Target, a type II toxin-antitoxin system HicA family toxin from a Gammaproteobacteria bacterium: MSKKHQKVLSAIFSDHLSSNIHWKEIESLLIYLGAEFRESSGASLVAIINGIEFSMHRGHHNTTMSKKSLHQLRKYLESLNIRNQEIQK

Starting minibinder, 93 residues: MTLREIIDILEEILDRTDESPNRIYRDMRREIRRLAREARRAGSTAEQIELLRILRQLHLLVKLALRDIADDYDDEDRIEAIRRALRRLRRAA

Predicted complex (target, then binder):
Amino acid sequence: MSKKHQKVLSAIFSDHLSSNIHWKEIESLLIYLGAEFRESSGASLVAIINGIEFSMHRGHHNTTMSKKSLHQLRKYLESLNIRNQEIQK
Amino acid sequence: MTLREIIDILEEILDRTDESPNRIYRDMRREIRRLAREARRAGSTAEQIELLRILRQLHLLVKLALRDIADDYDDEDRIEAIRRALRRLRRAA
Repeated sequence: MSKKHQKVLSAIFSDHLSSNIHWKEIESLLIYLGAEFRESSGASLVAIINGIEFSMHRGHHNTTMSKKSLHQLRKYLESLNIRNQEIQK
Repeated sequence: MTLREIIDILEEILDRTDESPNRIYRDMRREIRRLAREARRAGSTAEQIELLRILRQLHLLVKLALRDIADDYDDEDRIEAIRRALRRLRRAA
């Protein structure tokens, strides 16, 4: 796992959820974790890991993730037993 | 056409050393489109439907990489991410 992905993962699980995480960094992390993707209506992208979906409401490229969206992402990763660890696929 | 053949074709494009990432991704997009047309012409077996699903996933990864280049985002991790995705597919094949 690259240092870039480790930093993002640590930020997702930090106590105060930083709003400076660009959603493109989340895409890169999810791709690294082996996610499949499908496009939904509008600009939305849906990530799929082990059949479990996470909707990314991108709205605008180059925007940071909201704290609400980061909290939802944390819960998604926790449901997959992903924390500050790599997964094997 | 087999999944291994698709992976071999796309990895050859990724391994080019004399081309920019933008050219590599555009060539990958073109090849993915061609392979999808060939898979459709081969029929509608469960195997061909699965190949089309895989090609769609790879197409989305390449589209994300091309969008990143258009946005002046660092794209070196995208090539490695695509290569890792191809390795995962090869292990599952």

The site spans a helical face of the target (Lys24, Glu27, Ser28, Ile31, Tyr32), strand residues Glu36 to Glu39 and Leu45, and a loop holding Arg58 to His61, with Lys4 and His5 on another helix. The binder meets it with helices 3 and 4 and the loop between them. All structures, gains and losses described here come from computation, not measurement. Each variant is built on, and compared with, the best design so far, called the working design.

What does A85V, in the binder's helix 4, do?

Prediction: It is computed to be highly favorable and becomes the working design. Ala85 has no lasting contact, while valine just reaches the target's Ile31, perhaps improving the nonpolar fit. Elsewhere, binder Asp77 settles against target His5 and binder Asp71 stops resting on target Lys24. So light a touch hardly explains so large a gain.

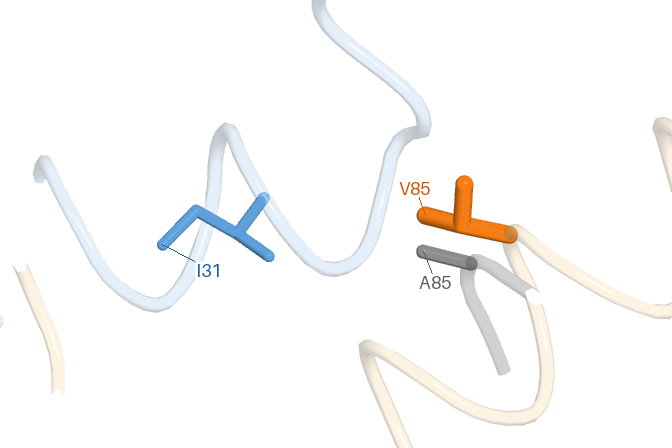
A85V beside target Ile31, with the old side chain gray, the new one orange and target residues blue. These views use one predicted model apiece and draw its polar contacts as dashes; a bond that most other predictions lack is treated as absent in the text.

How does D74S, in the connecting loop, fare?

Prediction: It is far inferior by the score and is dropped. Asp74 only grazes the target's Lys4, yet with serine the binder has no reliably modelled placement. The negative charge or the loop's shape may matter, but the contacts do not settle this.

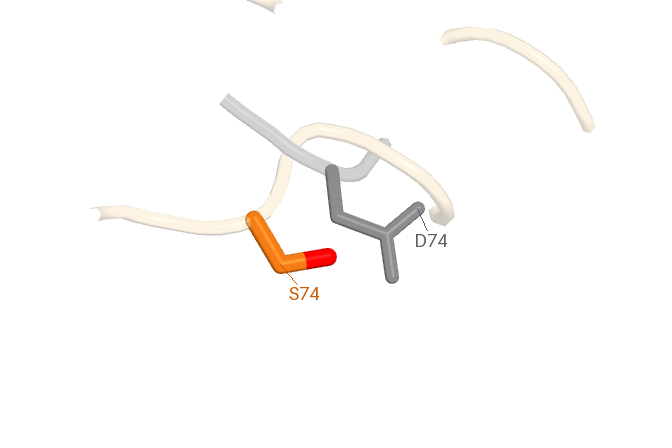
D74S, with no target residue near enough to draw.

What follows from R78L/R84Y in helix 4?

Prediction: The pair is expected to destabilize the complex greatly and is not kept. Arg78 forms a salt bridge with the target's Glu27 and lies against Ile31, while Arg84 rests on its Tyr32. Leucine cannot form that bridge, but the variant's pose is uncertain and neither mutation can be singled out.

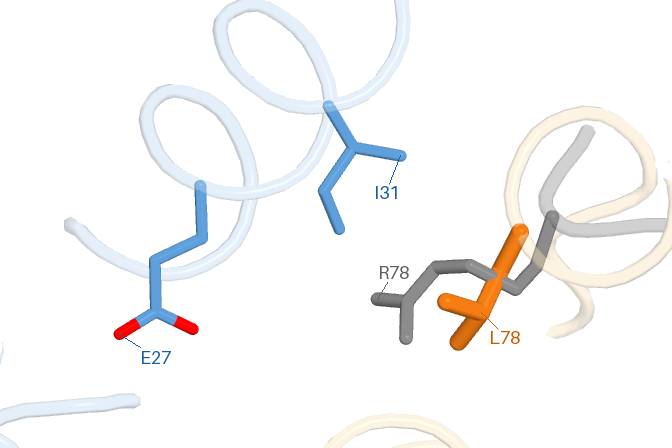
R78L with target Glu27 and Ile31.

What is the effect of Q57T/L60I in helix 3?

Prediction: It is computed to be favorable, and both mutations join the working design. Thr57, like glutamine, lies against the target's Glu36 and hydrogen-bonds to the Phe37 backbone. Ile60 keeps leucine's contacts with target Phe37 and Glu39 and adds Arg38 and Leu45.

Binder Arg56 now engages the Phe37 backbone and Arg38, and binder Arg67 pairs with target Glu27. Binder Asp68 is no longer crowded against that glutamate's like charge, though binder Asp75 and Asp77 lose hydrogen bonds. The β-branched pair may seat the helix better on the strand, but the credit cannot be divided.

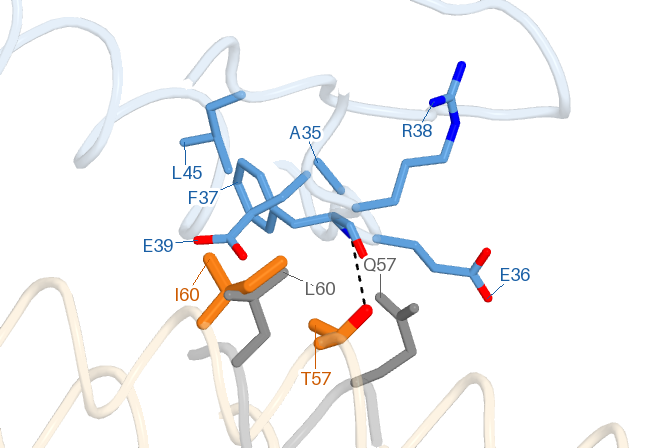
Q57T/L60I with target Glu36, Phe37, Arg38, Glu39 and Leu45.

What about R56E/R88I, spanning helices 3 and 4?

Prediction: This variant is inferior by the score and is set aside. Glu56 still touches the target's Arg38 but cannot donate arginine's hydrogen bond to the Phe37 backbone. Ile88 gives up light contacts with target Ile31, Tyr32 and Gly34, and binder Asp68 loses its salt bridge to target Lys24. Any of these losses could contribute.

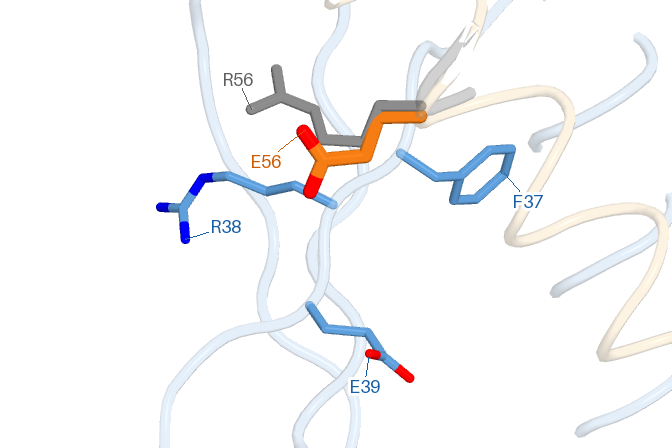
R56E with target Phe37, Arg38 and Glu39.

How does helix 3 respond to R56Q/L64A/R67M/D68A?

Prediction: The set is computed to be very unfavorable and is discarded. Gln56 stays against the target's Arg38 without the backbone hydrogen bond, and Ala64 still touches its Glu27. Met67 and Ala68 lose the salt bridges to target Glu27 and Lys24. The binder shifts, and new contacts, including a bridge from its Arg88 to target Glu36, apparently fail to compensate.

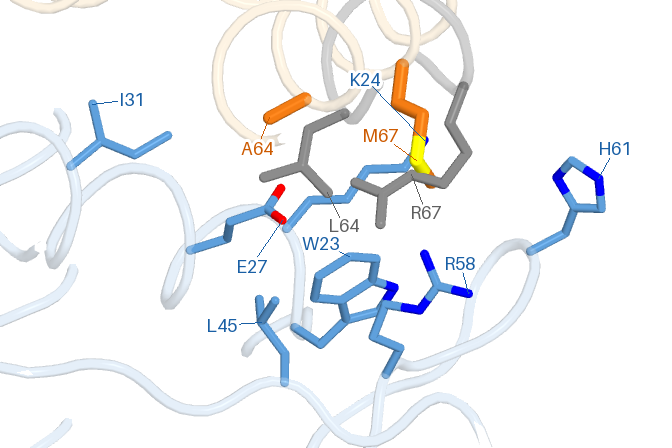
L64A/R67M with target residues including Lys24, Glu27, Leu45 and Arg58.

What happens with E47A/D74S, in helix 3 and the loop?

Prediction: It is expected to destabilize the complex severely and is dropped. Neither position holds a lasting contact before or after, and binder Leu64 merely trades target Glu27 for Leu45. The contacts leave the result unexplained, although the earlier loss with D74S alone points toward that mutation.

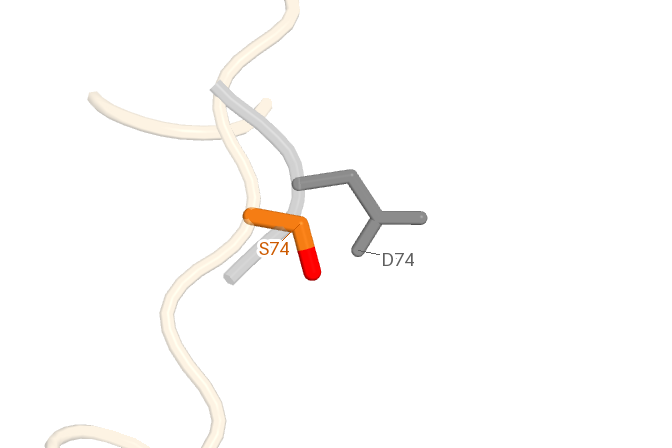
D74S, without any target residue in drawing range.

What does R56D do on its own?

Prediction: It is computed to be unfavorable, so Arg56 stays. Aspartate loses both the hydrogen bond to the target's Phe37 backbone and the contact with Arg38. A charge complementary to Arg38 seems to matter less here than a long side chain that can donate a hydrogen bond.

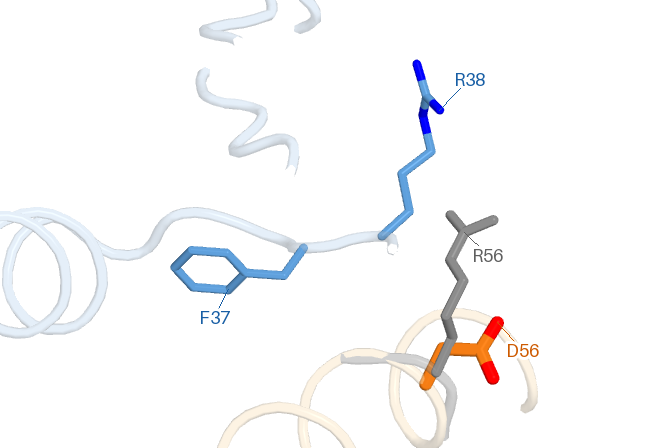
R56D with target Phe37 and Arg38.

How does K63Y, in helix 3, compare?

Prediction: By the score it is much inferior, and Lys63 is retained. Tyrosine exchanges a salt bridge with the target's Glu39 for contact with its Arg58. Binder Arg56 also loses its backbone hydrogen bond, and binder Leu64 leaves target Glu27. The charge pair probably helps hold this stretch of helix in place.

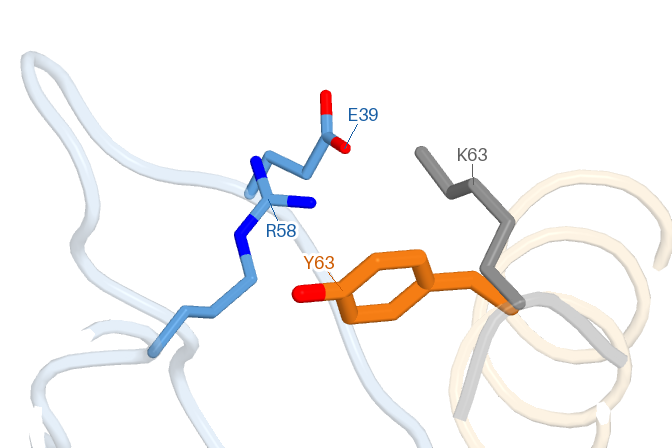
K63Y with target Glu39 and Arg58.

And R53Y, earlier in the same helix?

Prediction: It is expected to destabilize the complex and is not adopted. Arg53 forms a salt bridge with the target's Glu36, whereas tyrosine finds no steady partner. The lost charge pair is the likely cost.

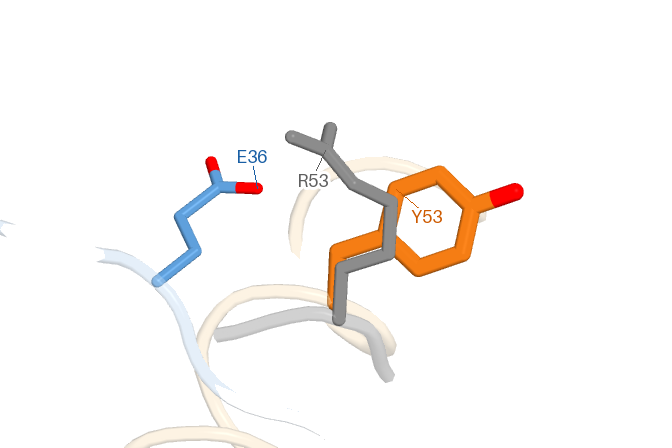
R53Y with target Glu36.

What comes of I60V/K63R/L64W/R67K?

Prediction: The combination is computed to be highly unfavorable and is discarded. No dependable pose emerges, although positions 63 and 67 keep the positive charges that pair with target Glu39 and Glu27. Valine may underfill Ile60's place by target Phe37 and Leu45, or tryptophan may crowd Glu27, but neither is tested alone.

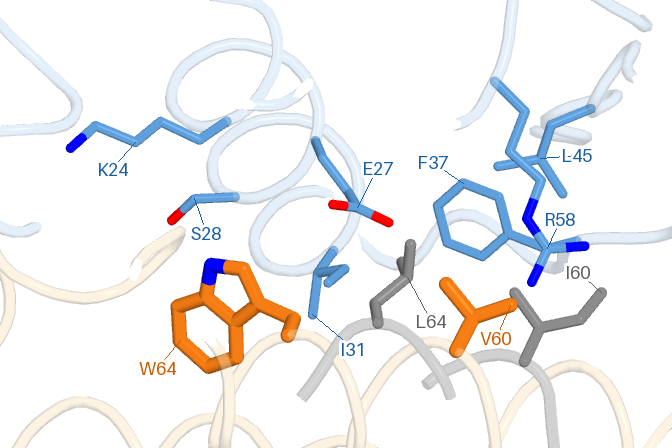
I60V/L64W with target residues including Glu27, Ile31, Phe37 and Leu45.

How does I60L/K63Q/R67I/D68G fare?

Prediction: It is far inferior by the score and is not kept. The binder's placement becomes uncertain. Leu60 was compatible with the starting pose, so suspicion falls more on removing the charges that pair with target Glu39, Glu27 and Lys24. Glycine may also loosen the helix.

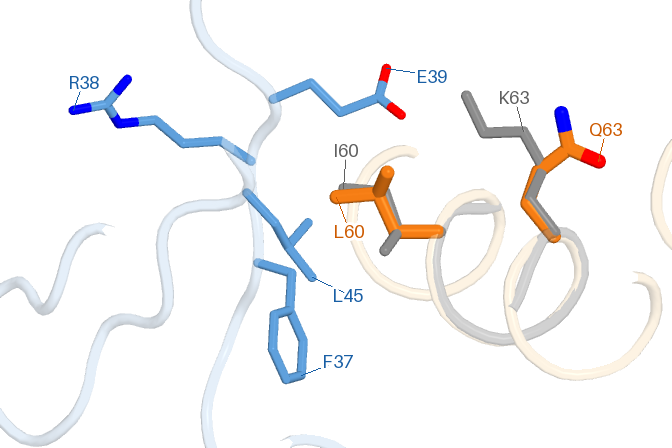
I60L/K63Q, overlaid on the earlier design's pose, with target Phe37, Arg38, Glu39 and Leu45.

What do the aromatic mutations R56F/I60Y/L61F/L64Y do?

Prediction: They are expected to destabilize the complex greatly and are dropped. The original side chains cover the target's strand and adjoining helix, with binder Leu61 against target Ile31 and Phe37. The rings may be too bulky for this surface, though without a trustworthy pose that remains a guess.

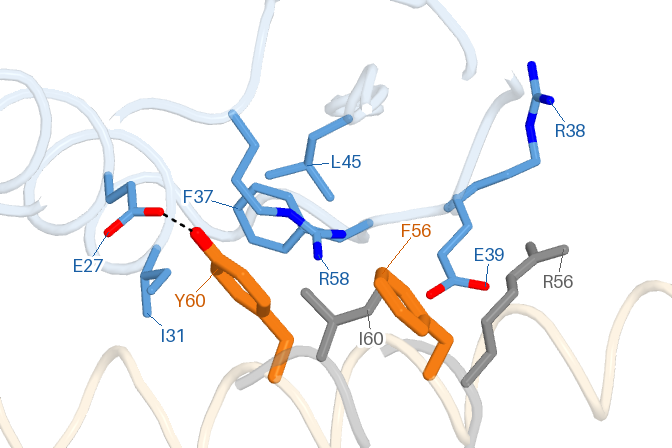
R56F/I60Y with target residues including Phe37, Arg38, Glu39 and Leu45.

What is the result of R53K/T57M/L61F/D75L?

Prediction: It is computed to be very unfavorable, leaving the working design unchanged. No clear binding arrangement is found. Met57 and Phe61 add bulk near target Phe37, Leu75 removes a loop salt bridge to target Lys4, and Lys53 shortens the partner of target Glu36. Their separate effects are unknown.

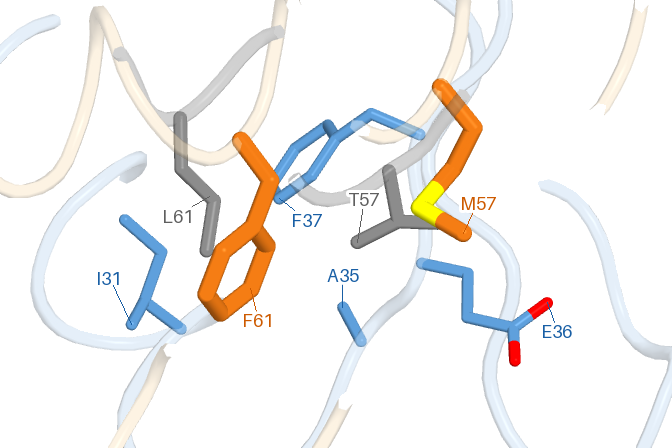
T57M/L61F with target Ile31, Ala35, Glu36 and Phe37.

How does R56D/R67Y compare?

Prediction: It is much inferior by the score and is set aside. Asp56 only brushes the target's Phe37. Tyr67 grazes target Arg58, giving up arginine's salt bridge to Glu27 and contact with His61. Since R56D alone costs less, replacing Arg67 probably adds to the loss, even though it removes a like charge beside Arg58.

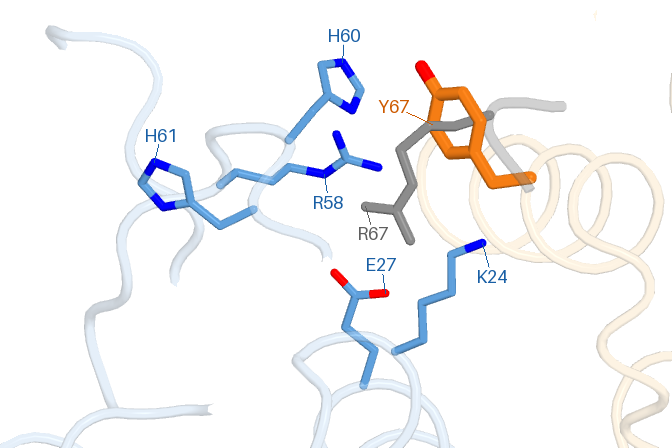
R67Y with target Lys24, Glu27, Arg58, His60 and His61.

What happens with R53L/I60R/Y73F/R84N?

Prediction: The set is expected to destabilize the complex severely and is discarded. It yields no reliable pose. Leu53 cannot pair with target Glu36, and Arg60 brings charge to a partly nonpolar patch by target Phe37 and Leu45. The residues resting on target Lys24 and Tyr32 change too, so the cause cannot be assigned.

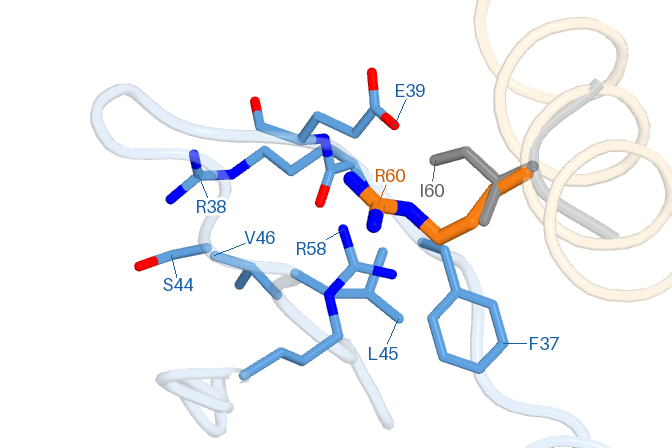
I60R, overlaid on the earlier design's pose, with target residues including Phe37, Arg38, Glu39 and Leu45.

What is the effect of D18E/A70E/R78N/A81D?

Prediction: It is superior by the score, and the whole set enters the working design. In helix 4, Arg78 has no lasting contact by this stage, whereas Asn78 hydrogen-bonds to the target's Lys24. Ala81 only brushes target Ile31, while Asp81 lies against Ile31 and Ser28 and hydrogen-bonds to the serine. Positions 18 and 70 make no steady contact before or after.

Binder Arg67 trades its bridge to target Glu27 for a hydrogen bond to the Gly59 backbone, and both it and binder Leu64 now rest on target Arg58. The new polar contacts on helix 4 plausibly explain the gain, but no mutation is isolated.

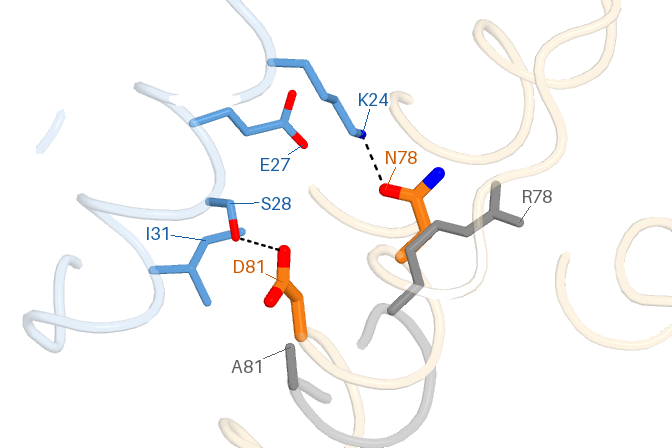
R78N/A81D with target Lys24, Glu27, Ser28 and Ile31.

What does D71N/D81R do?

Prediction: It is computed to be highly unfavorable and is not kept. Asp71 hydrogen-bonds to the target's His60, and Asp81 to its Ser28. Both negative charges go, and arginine may be too large for the space by Ser28 and Ile31. The pose is too uncertain to say more.

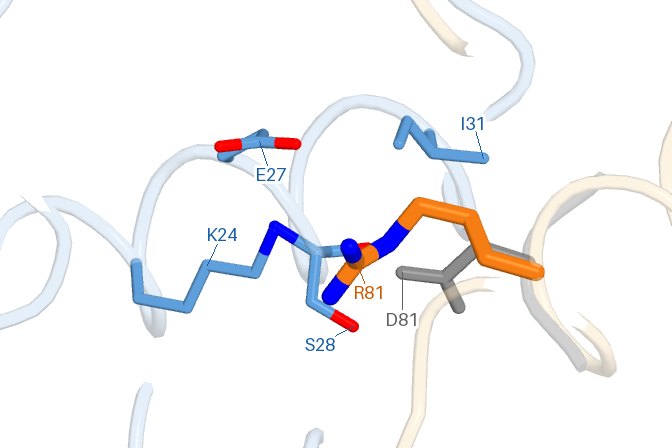
D81R, overlaid on the earlier design's pose, with target Lys24, Glu27, Ser28 and Ile31.

The best design overall carries D18E/Q57T/L60I/A70E/R78N/A81D/A85V. It is far superior to the start by the score, and its interface is modelled with confidence.

Final sequence: MTLREIIDILEEILDRTEESPNRIYRDMRREIRRLAREARRAGSTAEQIELLRILRTLHILVKLALRDIEDDYDDEDNIEDIRRVLRRLRRAA

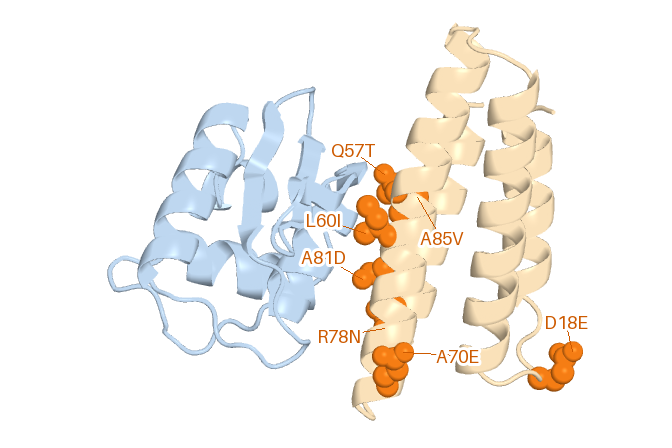
The final complex, with the target pale blue, the binder pale orange and side chains that differ from the start as orange spheres.

The predictions favor a binder whose helix 3 meets the target's strand with modestly sized side chains: Thr57 at target Glu36 and Phe37, Ile60 at Phe37 and Leu45, and Leu61 at Ile31 and Phe37, with Leu64 nearby at Glu27 and Arg58. Long basic residues flank them. Binder Arg53 and Lys63 pair with target Glu36 and Glu39, while Arg56 and Arg67 donate hydrogen bonds to the target's backbone.

Further along, the favored side chains are mostly short and polar: binder Asp68 and Asn78 for target Lys24, Asp71 for His60, Asp77 for Lys4 and Asp81 for Ser28. Binder Tyr73 rests on target Lys24 and His61, and Arg84 and Arg88 engage target Tyr32. Valine at binder position 85 and aspartate at 74 are also preferred, though their contacts explain little.

The predictions argue against stripping helix 3 of its interface charges, placing an acid at position 56, or introducing aromatic rings along that face. Much of this evidence comes from combined mutations, so it is firmest for binder positions 53, 56, 63, 74 and 85, each of which was changed alone.